An antibody Fv against a Roseateles cupin

The starting design was an antibody Fv that sat across the strands of a cupin from Roseateles, with its heavy-chain CDR3 loop running along one strand and its light chain covering the adjoining surface. All structures and binding outcomes here were computed, and none was tested by experiment.

Target sequence: MPDGPLRLLVNRYVIREGANLPWHLHPEQRYAYVESGSIRVEDERGNSQVYAPGQTLVEQRQVVHRGINLGQGEVSLLVFDYVPRGVHTNTVVRTSAP

Starting design: VH: QVQLVQSGAEVKKPGSSVKVSCRASGGTSSYALTSWVRQAPGQGLEWMGGIIIALGKTHYAQKFQGRVTITADASTSTAYMELSSLRSEDTAVYYCAREESTDNDDIYIENGAFPYWGQGTLVTVSS VL: AIRMTQSPSSVSASVGDRVTITCRASQSILFFLAWYQQKPGKAPKLLIYSASNLQSGVPSRFSGSGSGTDFTLTISSLQPEDFATYYCQQYFNFPFTFGPGTKVDIK

The predicted pose of the binder on its target:
């Protein structure tokens, strides 16, 4: 859990067909729910998992990973971030792949 | 800072059409939903539809589907709303509004609140 | 479409009063609820997003709470510049819909 006053960021993210998202990490643990489409998540240690509609992703804090939409159509995610007050994003893009 | 500037007021006759423009400046991404919201005199706010300018992807409220066309010119960061078959009850201030954009074009938000609003365009429909 | 209602439709209050406005959605919208302030002749101004998050530049006397179907906007100590109409809006599903508004007048 982050220190200090916290707030909940809730967003519905849309990931385009064919998207190959950059490697990134979340300073705080992220929770995401797959509303539609399927997303493949790969992490820096070589683990890979596909998440389908109705499944939940728990993305551990500070773990470098990326998402890949290999399916047809868009992926829709409900994303829950519990972050320190004044923080607008819970994503840090890495400039180089692991 | 994102700024939205709309075209000027219009006076129209029943049965005609109106096209209102909304140009965005000061932002870097066209992957934020740009919406049209109208307000009749003394009345509340009514969402009409919106567009993701970069994708040309549109959403319409069913009430307006068939009469409203929302288009965009990505090269100028401009959205357009055209309302046809105008009636006196279409007299309203028409606002464009835009959500906050993400920094990544492959992942974006379509379901966002509106921190950015145009100044409004009064459209008066009278005989 | 998701119907939004607000209560009260209007309120008269004095400077320094605590003002509470409620908003109800016809189905769960989770936390996808915004509050706007609108003064005559002006565009709406976003106050609160995600039910409880204060928009940058908005005074801390404004706060939001709630989830699901029931939401509240609170002004802890009403100021002269707070005379306006306040709207809630759901952005969970298209079409986005607004509440009918609550007019706040100074007594």
């Amino acid at each position: 859990m982050p220190d200090g006053p916290l707030r909940l960021l809730v967003n519905r993210y849309v990931i385009r067909e064919g998207a190959n998202l950059p490697w990134h990490l979340h300073p705080e643990q992220r929770y995401a729910y797959v509303e539609s489409g399927s997303i493949r998540v790969e992490d820096e240690r070589g683990n890979s998992q596909v998440y389908a509609p109705g499944q939940t992703l728990v993305e551990q804090r500070q773990v470098v990973h990326r998402g890949i939409n290999l399916g047809q159509g868009e992926v829709s995610l409900l994303v829950f971030d519990y972050v320190p007050r004044g923080v607008h994003t819970n994503t840090v893009v890495r400039t180089s792949a692991p | 800072q994102v700024q939205l500037v709309q075209s000027g007021a219009e006076v129209k006759k029943p049965g005609s059409s109106v096209k209102v423009s909304c140009r965005a400046s000061g932002g870097t991404s066209s992957y934020a939903l740009t919406s049209w919201v109208r307000q009749a005199p003394g009345q509340g706010l009514e969402w009409m539809g919106g567009i993701i300018i970069a994708l040309g992807k549109t959403h319409y409220a069913q009430k307006f589907q068939g009469r409203v066309t929302i288009t965009a010119d990505a090269s100028t960061s401009t959205a357009y709303m055209e309302l046809s078959s105008l009636r006196s009850e279409d007299t309203a201030v028409y606002y464009c509004a835009r959500e906050e954009s993400t920094d990544n074009d492959d992942i974006y938000i379509e379901n966002g609140a509106f921190p950015y609003w145009g100044q409004g365009t009064l459209v008066t429909v009278s005989s | 479409a998701i119907r939004m209602t607000q209560s009260p439709s209007s309120v008269s209050a004095s400077v320094g009063d605590r003002v509470t406005i409620t908003c109800r959605a016809s189905q769960s919208i989770l936390f996808f609820l915004a509050w706007y302030q609108q003064k005559p002749g002006k565009a709406p101004k976003l106050l609160i997003y995600s039910a409880s998050n204060l928009q940058s530049g908005v005074p801390s006397r404004f706060s939001g709470s709630g989830s699901g179907t029931d939401f509240t906007l609170t002004i802890s100590s009403l100021q002269p510049e707070d005379f306006a109409t306040y709207y809630c809006q759901q952005y969970f599903n298209f079409p986005f819909t607004f509440g009918p508004g609550t007019k706040v007048d100074i007594k």

Binder residues carry H: for the heavy chain or L: for the light chain, and target residues have no prefix. Numbering is sequential along each chain.

In the heavy chain, H:Asp106 and H:Tyr108 made backbone hydrogen bonds to Arg16 and Val14, respectively. H:Asp106 also formed a salt bridge with Arg16, and H:Lys57 formed one with Glu74. In the light chain, L:Phe31 and L:Phe32 lay against Val10 and its neighbours, while the backbone of L:Phe92 bonded to Arg12. Each mutant was compared with its parent, the best design up to that point.

H:Asp106Ala/H:Tyr108Phe/L:Tyr49Arg was predicted to weaken binding. Alanine touched Pro22 but gave up the salt bridge and backbone bond to Arg16. Phenylalanine kept the Val14 contacts but lacked the hydroxyl that had bonded to Glu74, and arginine lost the tyrosine's bond to Arg7. The missing polar contacts probably mattered, though no single substitution could be blamed.

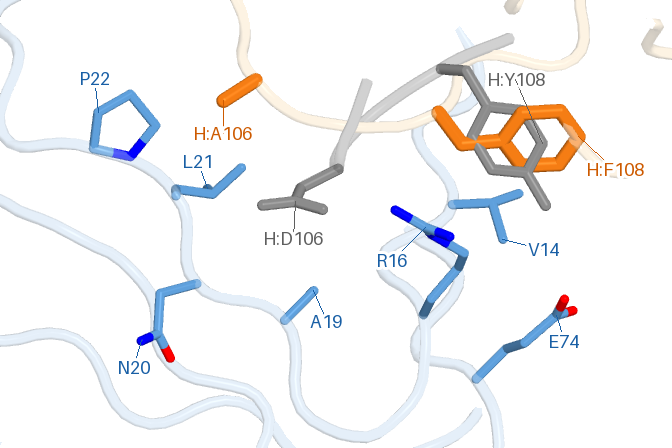
H:Tyr108Phe and H:Asp106Ala near Val14, Arg16, Pro22 and Glu74, with old side chains in gray, new ones in orange and target residues in blue. The close-ups each come from a single predicted structure, whose polar contacts are dashed; the text counts only contacts that most of the models share.

L:Ser50Phe underperformed in silico. Serine had only grazed Leu8 and Val10, whereas the ring pressed against Val10 and Asn11. Nearby, L:Asn53 lost its hydrogen bond to the Leu8 backbone, suggesting that the added bulk disturbed the light chain's fit.

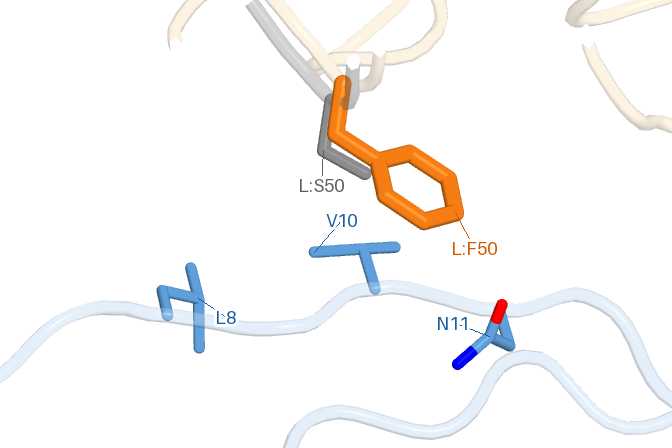
L:Ser50Phe with Leu8, Val10 and Asn11.

H:Leu55Met/H:Ile109Tyr brought a large predicted loss, and the complex could no longer be modelled reliably. H:Leu55 had merely brushed Arg16, while H:Ile109 had rested on Asn11 and Tyr13. A tyrosine may have been too large there, but the two substitutions were not separated.

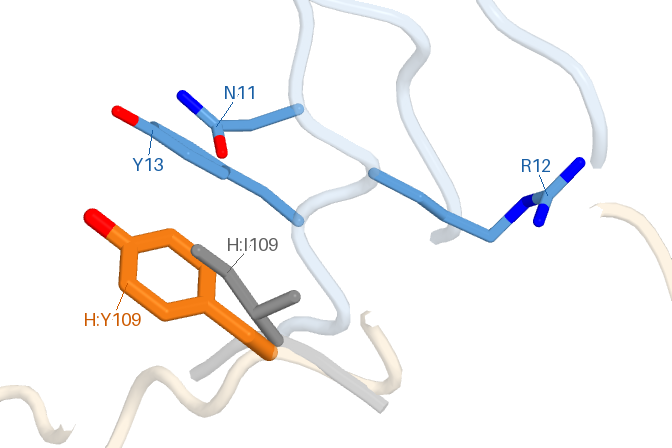
H:Ile109Tyr with Asn11, Arg12 and Tyr13.

With H:Glu110Val, predicted affinity decreased. Valine removed a negative charge close to Glu74, kept the Val14 contact and gained a backbone bond to Arg12. However, H:Asn111, L:Phe32 and L:Phe92 all stopped packing against Arg12, which may have outweighed the relief from repulsion.

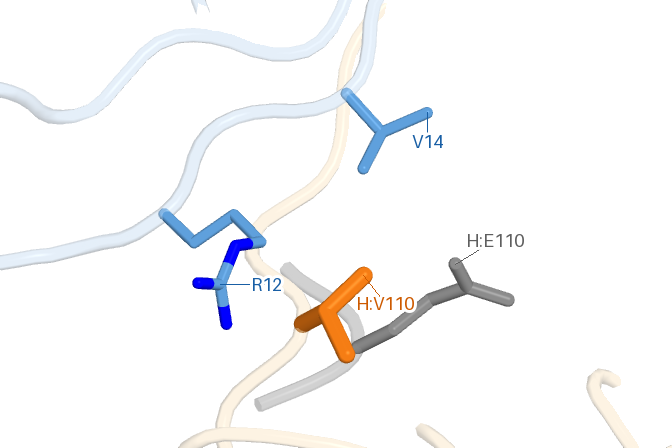
H:Glu110Val with Arg12 and Val14.

H:Tyr108Trp/H:Ile109Thr gave a predicted gain and became the parent. Tryptophan kept the Val14 backbone bond and spread its broader ring over Val14, Arg16 and Glu74, giving up the hydrogen bond to Glu74. The smaller threonine stayed on Tyr13 but left Asn11. H:Asn111 now bonded to Asn11 and the Arg12 backbone, and H:Glu110 made a backbone bond to Arg12 and no longer sat close to Glu74. Together, the substitutions seemed to seat the loop better along the strand.

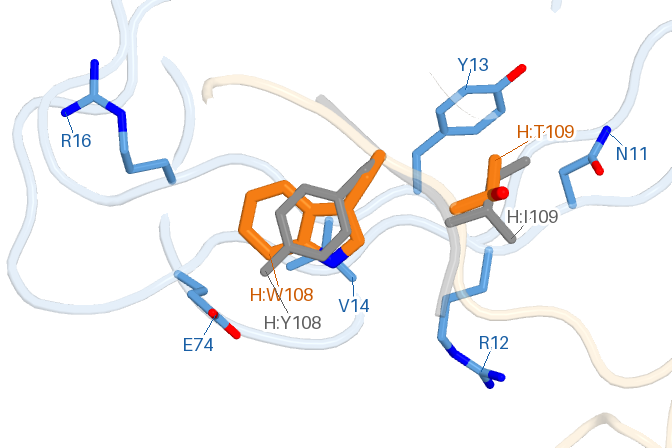
H:Tyr108Trp and H:Ile109Thr along the Asn11 to Val14 stretch, with Arg16 and Glu74.

H:Glu110Tyr was predicted to weaken binding sharply. Tyrosine made the same contacts with Arg12 and Val14 as glutamate, and L:Tyr49 gained a bond to Arg7. Yet L:Leu30 and L:Phe32 came away from Phe80, and L:Phe92 from Leu78. The substitution may have shifted the light chain off this hydrophobic patch.

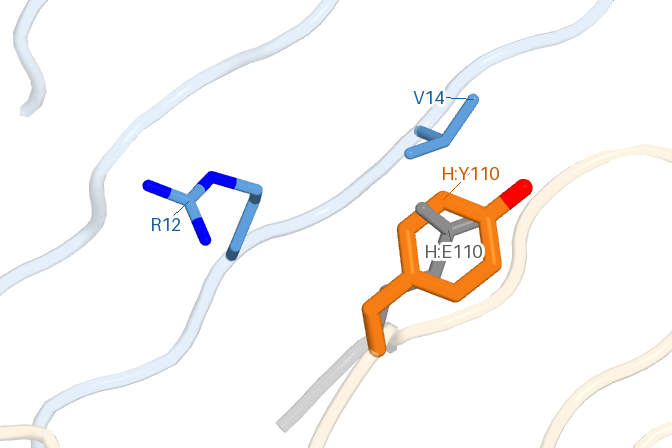
H:Glu110Tyr with Arg12 and Val14.

H:Asp105Glu/H:Ile107Leu/L:Tyr49Phe outperformed the parent in silico and replaced it. H:Glu105 only skimmed Arg16, as the aspartate had, and L:Phe49 lay against Leu9 like the tyrosine before it. H:Leu107 kept the Tyr13 contact but lost those with Ile15 and Leu21. These contacts did not explain the gain.

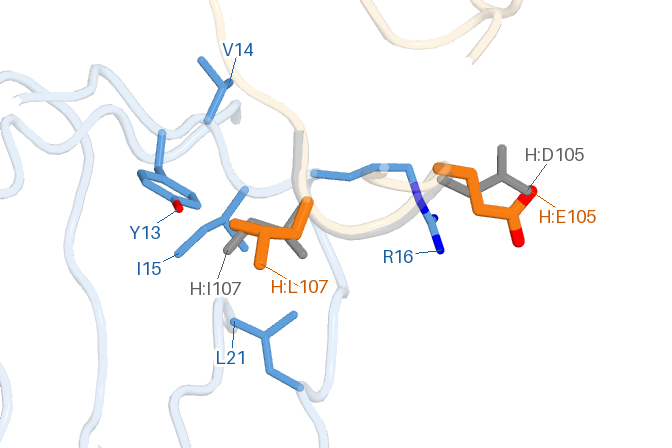
H:Ile107Leu and H:Asp105Glu with Tyr13, Ile15, Arg16 and Leu21.

Predicted affinity fell steeply for H:Asp106Ser/H:Leu107Phe/H:Glu110Lys, which had no trustworthy modelled placement. The mutant removed the acid that paired with Arg16, enlarged the residue on Tyr13 and reversed a charge next to Arg12. Any of these could have unsettled the loop.

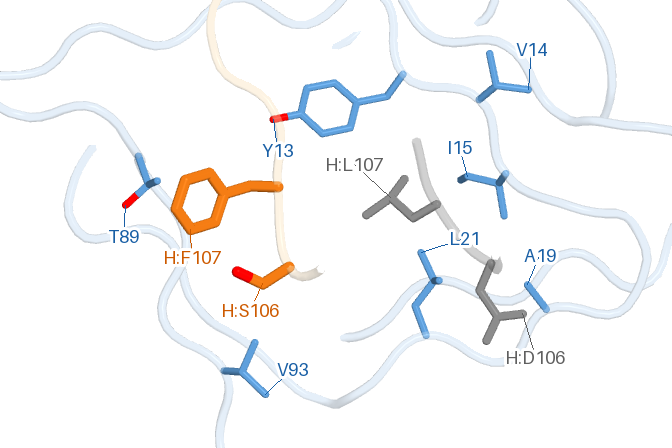
H:Leu107Phe and H:Asp106Ser laid onto the parent's pose, with Tyr13, Ile15, Ala19 and Leu21.

H:Glu110Gln/L:Ser50Met also produced a large predicted loss. Glutamine kept the backbone bond to Arg12 but leaned on that residue instead of Val14. Methionine touched Leu9 and Val10, but lost the hydrogen bond to the Val10 backbone that serine made in this parent. H:Asn111 also lost its bonds to Asn11 and Arg12. Both positions had already fared poorly when changed alone, so either could have contributed.

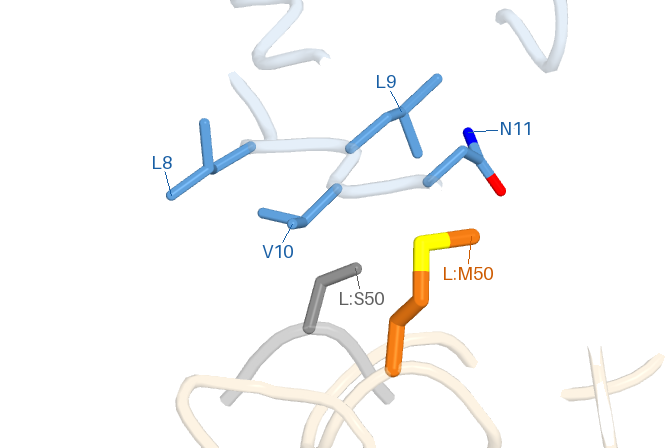
L:Ser50Met with Leu8, Leu9, Val10 and Asn11.

L:Phe32Ile underperformed badly in silico. The ring had spanned Val10, Asn11, Leu78 and Phe80, whereas isoleucine reached only Val10 and Leu78. L:Ser50 lost its hold on Leu9 and Val10, and H:Asn111 no longer packed against Asn11, although L:Asn53 picked up Arg7. Hydrophobicity alone was apparently not enough, and the site seemed to need a broad, flat side chain.

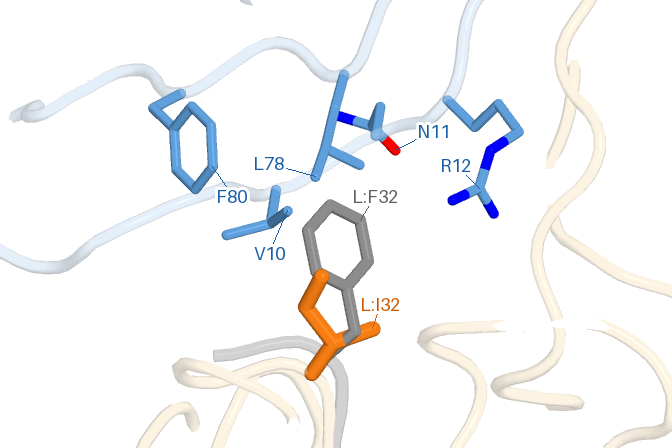
L:Phe32Ile with Val10, Asn11, Leu78 and Phe80.

L:Asn53Tyr left predicted affinity about the same, and the parent was kept. Asparagine had bonded to the Leu8 backbone. Tyrosine instead lay against Arg7, Leu9 and Arg85 and bonded to the backbone of Pro84, Gly86 and Val87. The wider reach brought no net benefit, perhaps because it came at the cost of the bond to the strand.

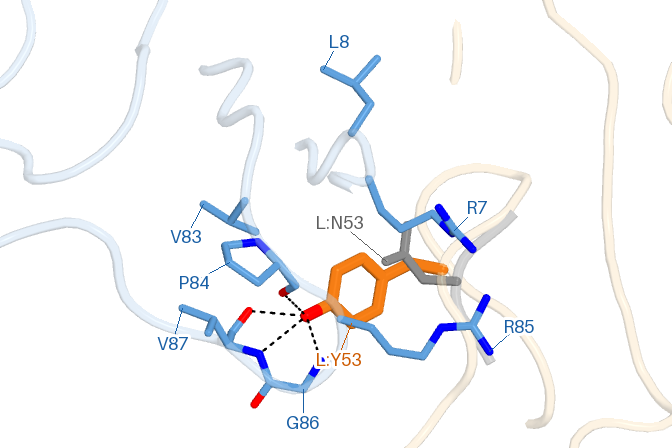
L:Asn53Tyr with Arg7, Leu8 and the Val83 to Val87 segment.

H:Leu107Arg/L:Tyr91Phe was predicted to weaken binding greatly, leaving the position of the Fv uncertain. Leucine had rested on Tyr13, and L:Tyr91 had bonded to Arg12 through its backbone, which phenylalanine could in principle also do. A long, charged residue at a hydrophobic site was the likelier cause, though it was not tested alone.

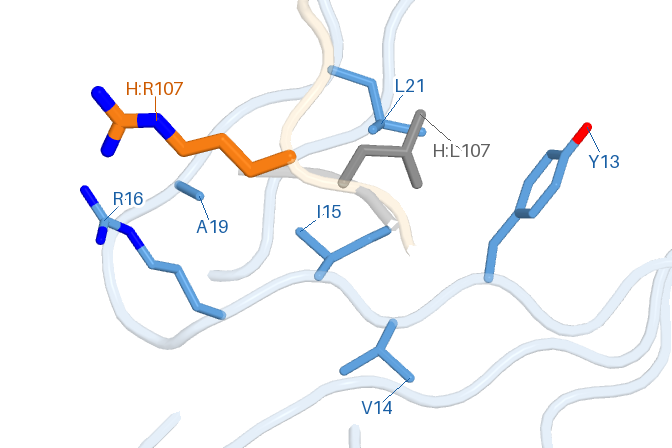
H:Leu107Arg with Tyr13, Ile15, Arg16 and Leu21.

With L:Phe31Gly, predicted affinity increased, and this mutant became the parent. The ring had lain on Leu8 and Val10, while glycine hardly reached Val10, and H:Asn111 lost its packing against Asn11. The contacts therefore offered no explanation. Glycine may have relieved crowding or let the loop relax beside L:Phe32.

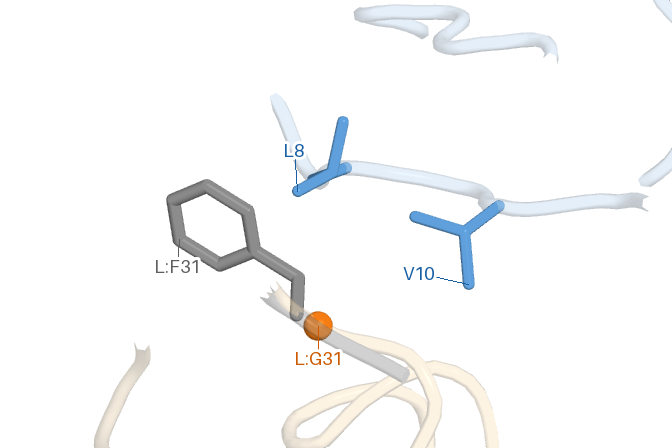
L:Phe31Gly with Leu8 and Val10.

L:Tyr91Asp made little difference in silico and was not carried forward. Aspartate lost the ring's contact with Val10, and L:Asn53 slipped off Leu9, but the backbone bond to Arg12 survived. This position seemed to contribute mainly through its backbone.

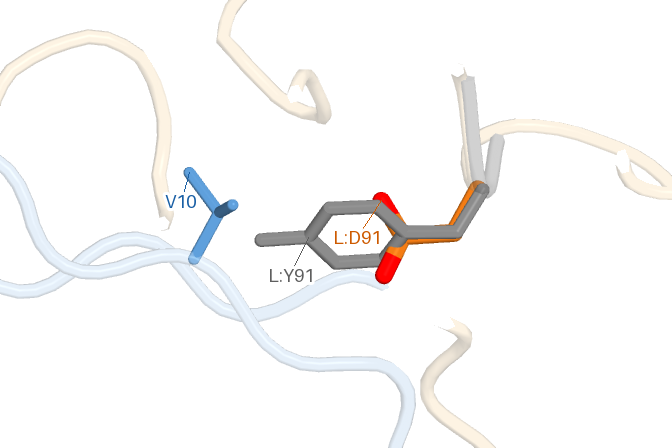
L:Tyr91Asp with Val10.

For H:Ser30Gly/L:Leu30Phe/L:Asn93His, predicted binding was essentially unchanged, so the parent stayed. Neither serine nor glycine at H:30 engaged the target steadily. L:Phe30 met Phe80 as leucine had, and L:His93 remained, like asparagine, at the fringe of Arg12 and Glu35.

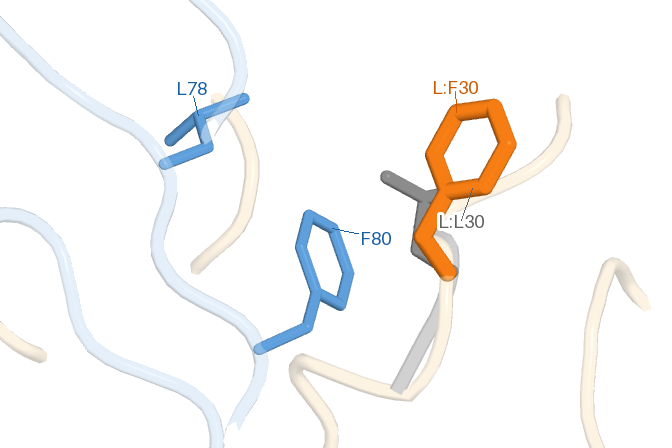
L:Leu30Phe, from the mutant containing H:Ser30Gly, with Leu78 and Phe80.

H:Leu55Val/L:Leu30Phe/L:Asn93His likewise matched the parent in silico and was set aside. The light-chain residues behaved as before, and neither leucine nor valine at H:55 held a lasting contact. These peripheral positions appeared tolerant of the substitutions tried.

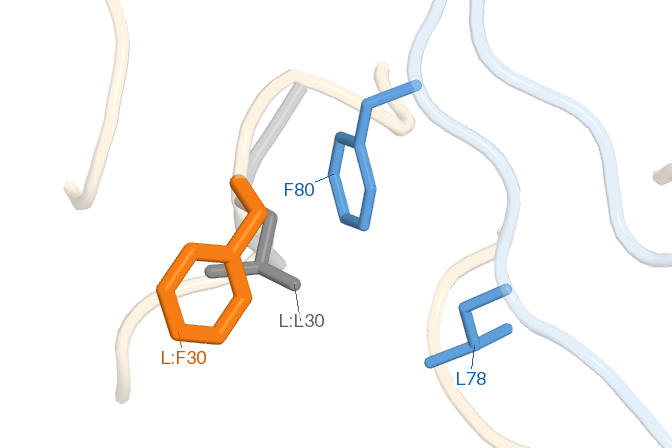
L:Leu30Phe, from the mutant containing H:Leu55Val, with Leu78 and Phe80.

The best design overall was H:Asp105Glu/H:Ile107Leu/H:Tyr108Trp/H:Ile109Thr/L:Phe31Gly/L:Tyr49Phe. It showed a large predicted gain over the start, and its interface was modelled with confidence.

Final design: VH: QVQLVQSGAEVKKPGSSVKVSCRASGGTSSYALTSWVRQAPGQGLEWMGGIIIALGKTHYAQKFQGRVTITADASTSTAYMELSSLRSEDTAVYYCAREESTDNEDLWTENGAFPYWGQGTLVTVSS VL: AIRMTQSPSSVSASVGDRVTITCRASQSILGFLAWYQQKPGKAPKLLIFSASNLQSGVPSRFSGSGSGTDFTLTISSLQPEDFATYYCQQYFNFPFTFGPGTKVDIK

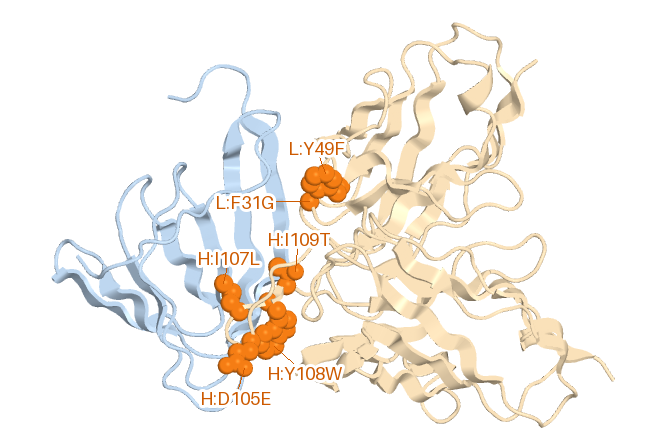
The whole final complex, with the target in pale blue, the binder in pale orange and the side chains that differ from the start as orange spheres.

Against this target, the predictions favored a heavy-chain loop that followed the strand from Asn11 to Arg16, with backbone bonds from H:Asp106, H:Trp108 and H:Glu110 and further hydrogen bonds from H:Asn111. The best design paired an acid at H:106 with Arg16 and a base at H:57 with Glu74. It placed a broad aromatic at H:108 over Val14, with modestly sized leucine and threonine on either side against Tyr13. Glutamate was preferred at H:110 over every replacement tried, although it formed no salt bridge.

In the light chain, the predictions favored an aromatic ring at L:32 bridging Val10, Leu78 and Phe80, supported by hydrophobic residues at L:30 and L:92. They also favored glycine over phenylalanine at L:31 and a small hydrogen-bonding serine at L:50, while L:91 and L:92 supplied backbone bonds to Arg12. The changes to avoid were replacing H:Glu110, shrinking L:Phe32 and enlarging L:Ser50. Removing the H:106 acid, or putting an aromatic or arginine at H:107 or a tyrosine at H:109, also looked unfavorable, although these were tested only in combination.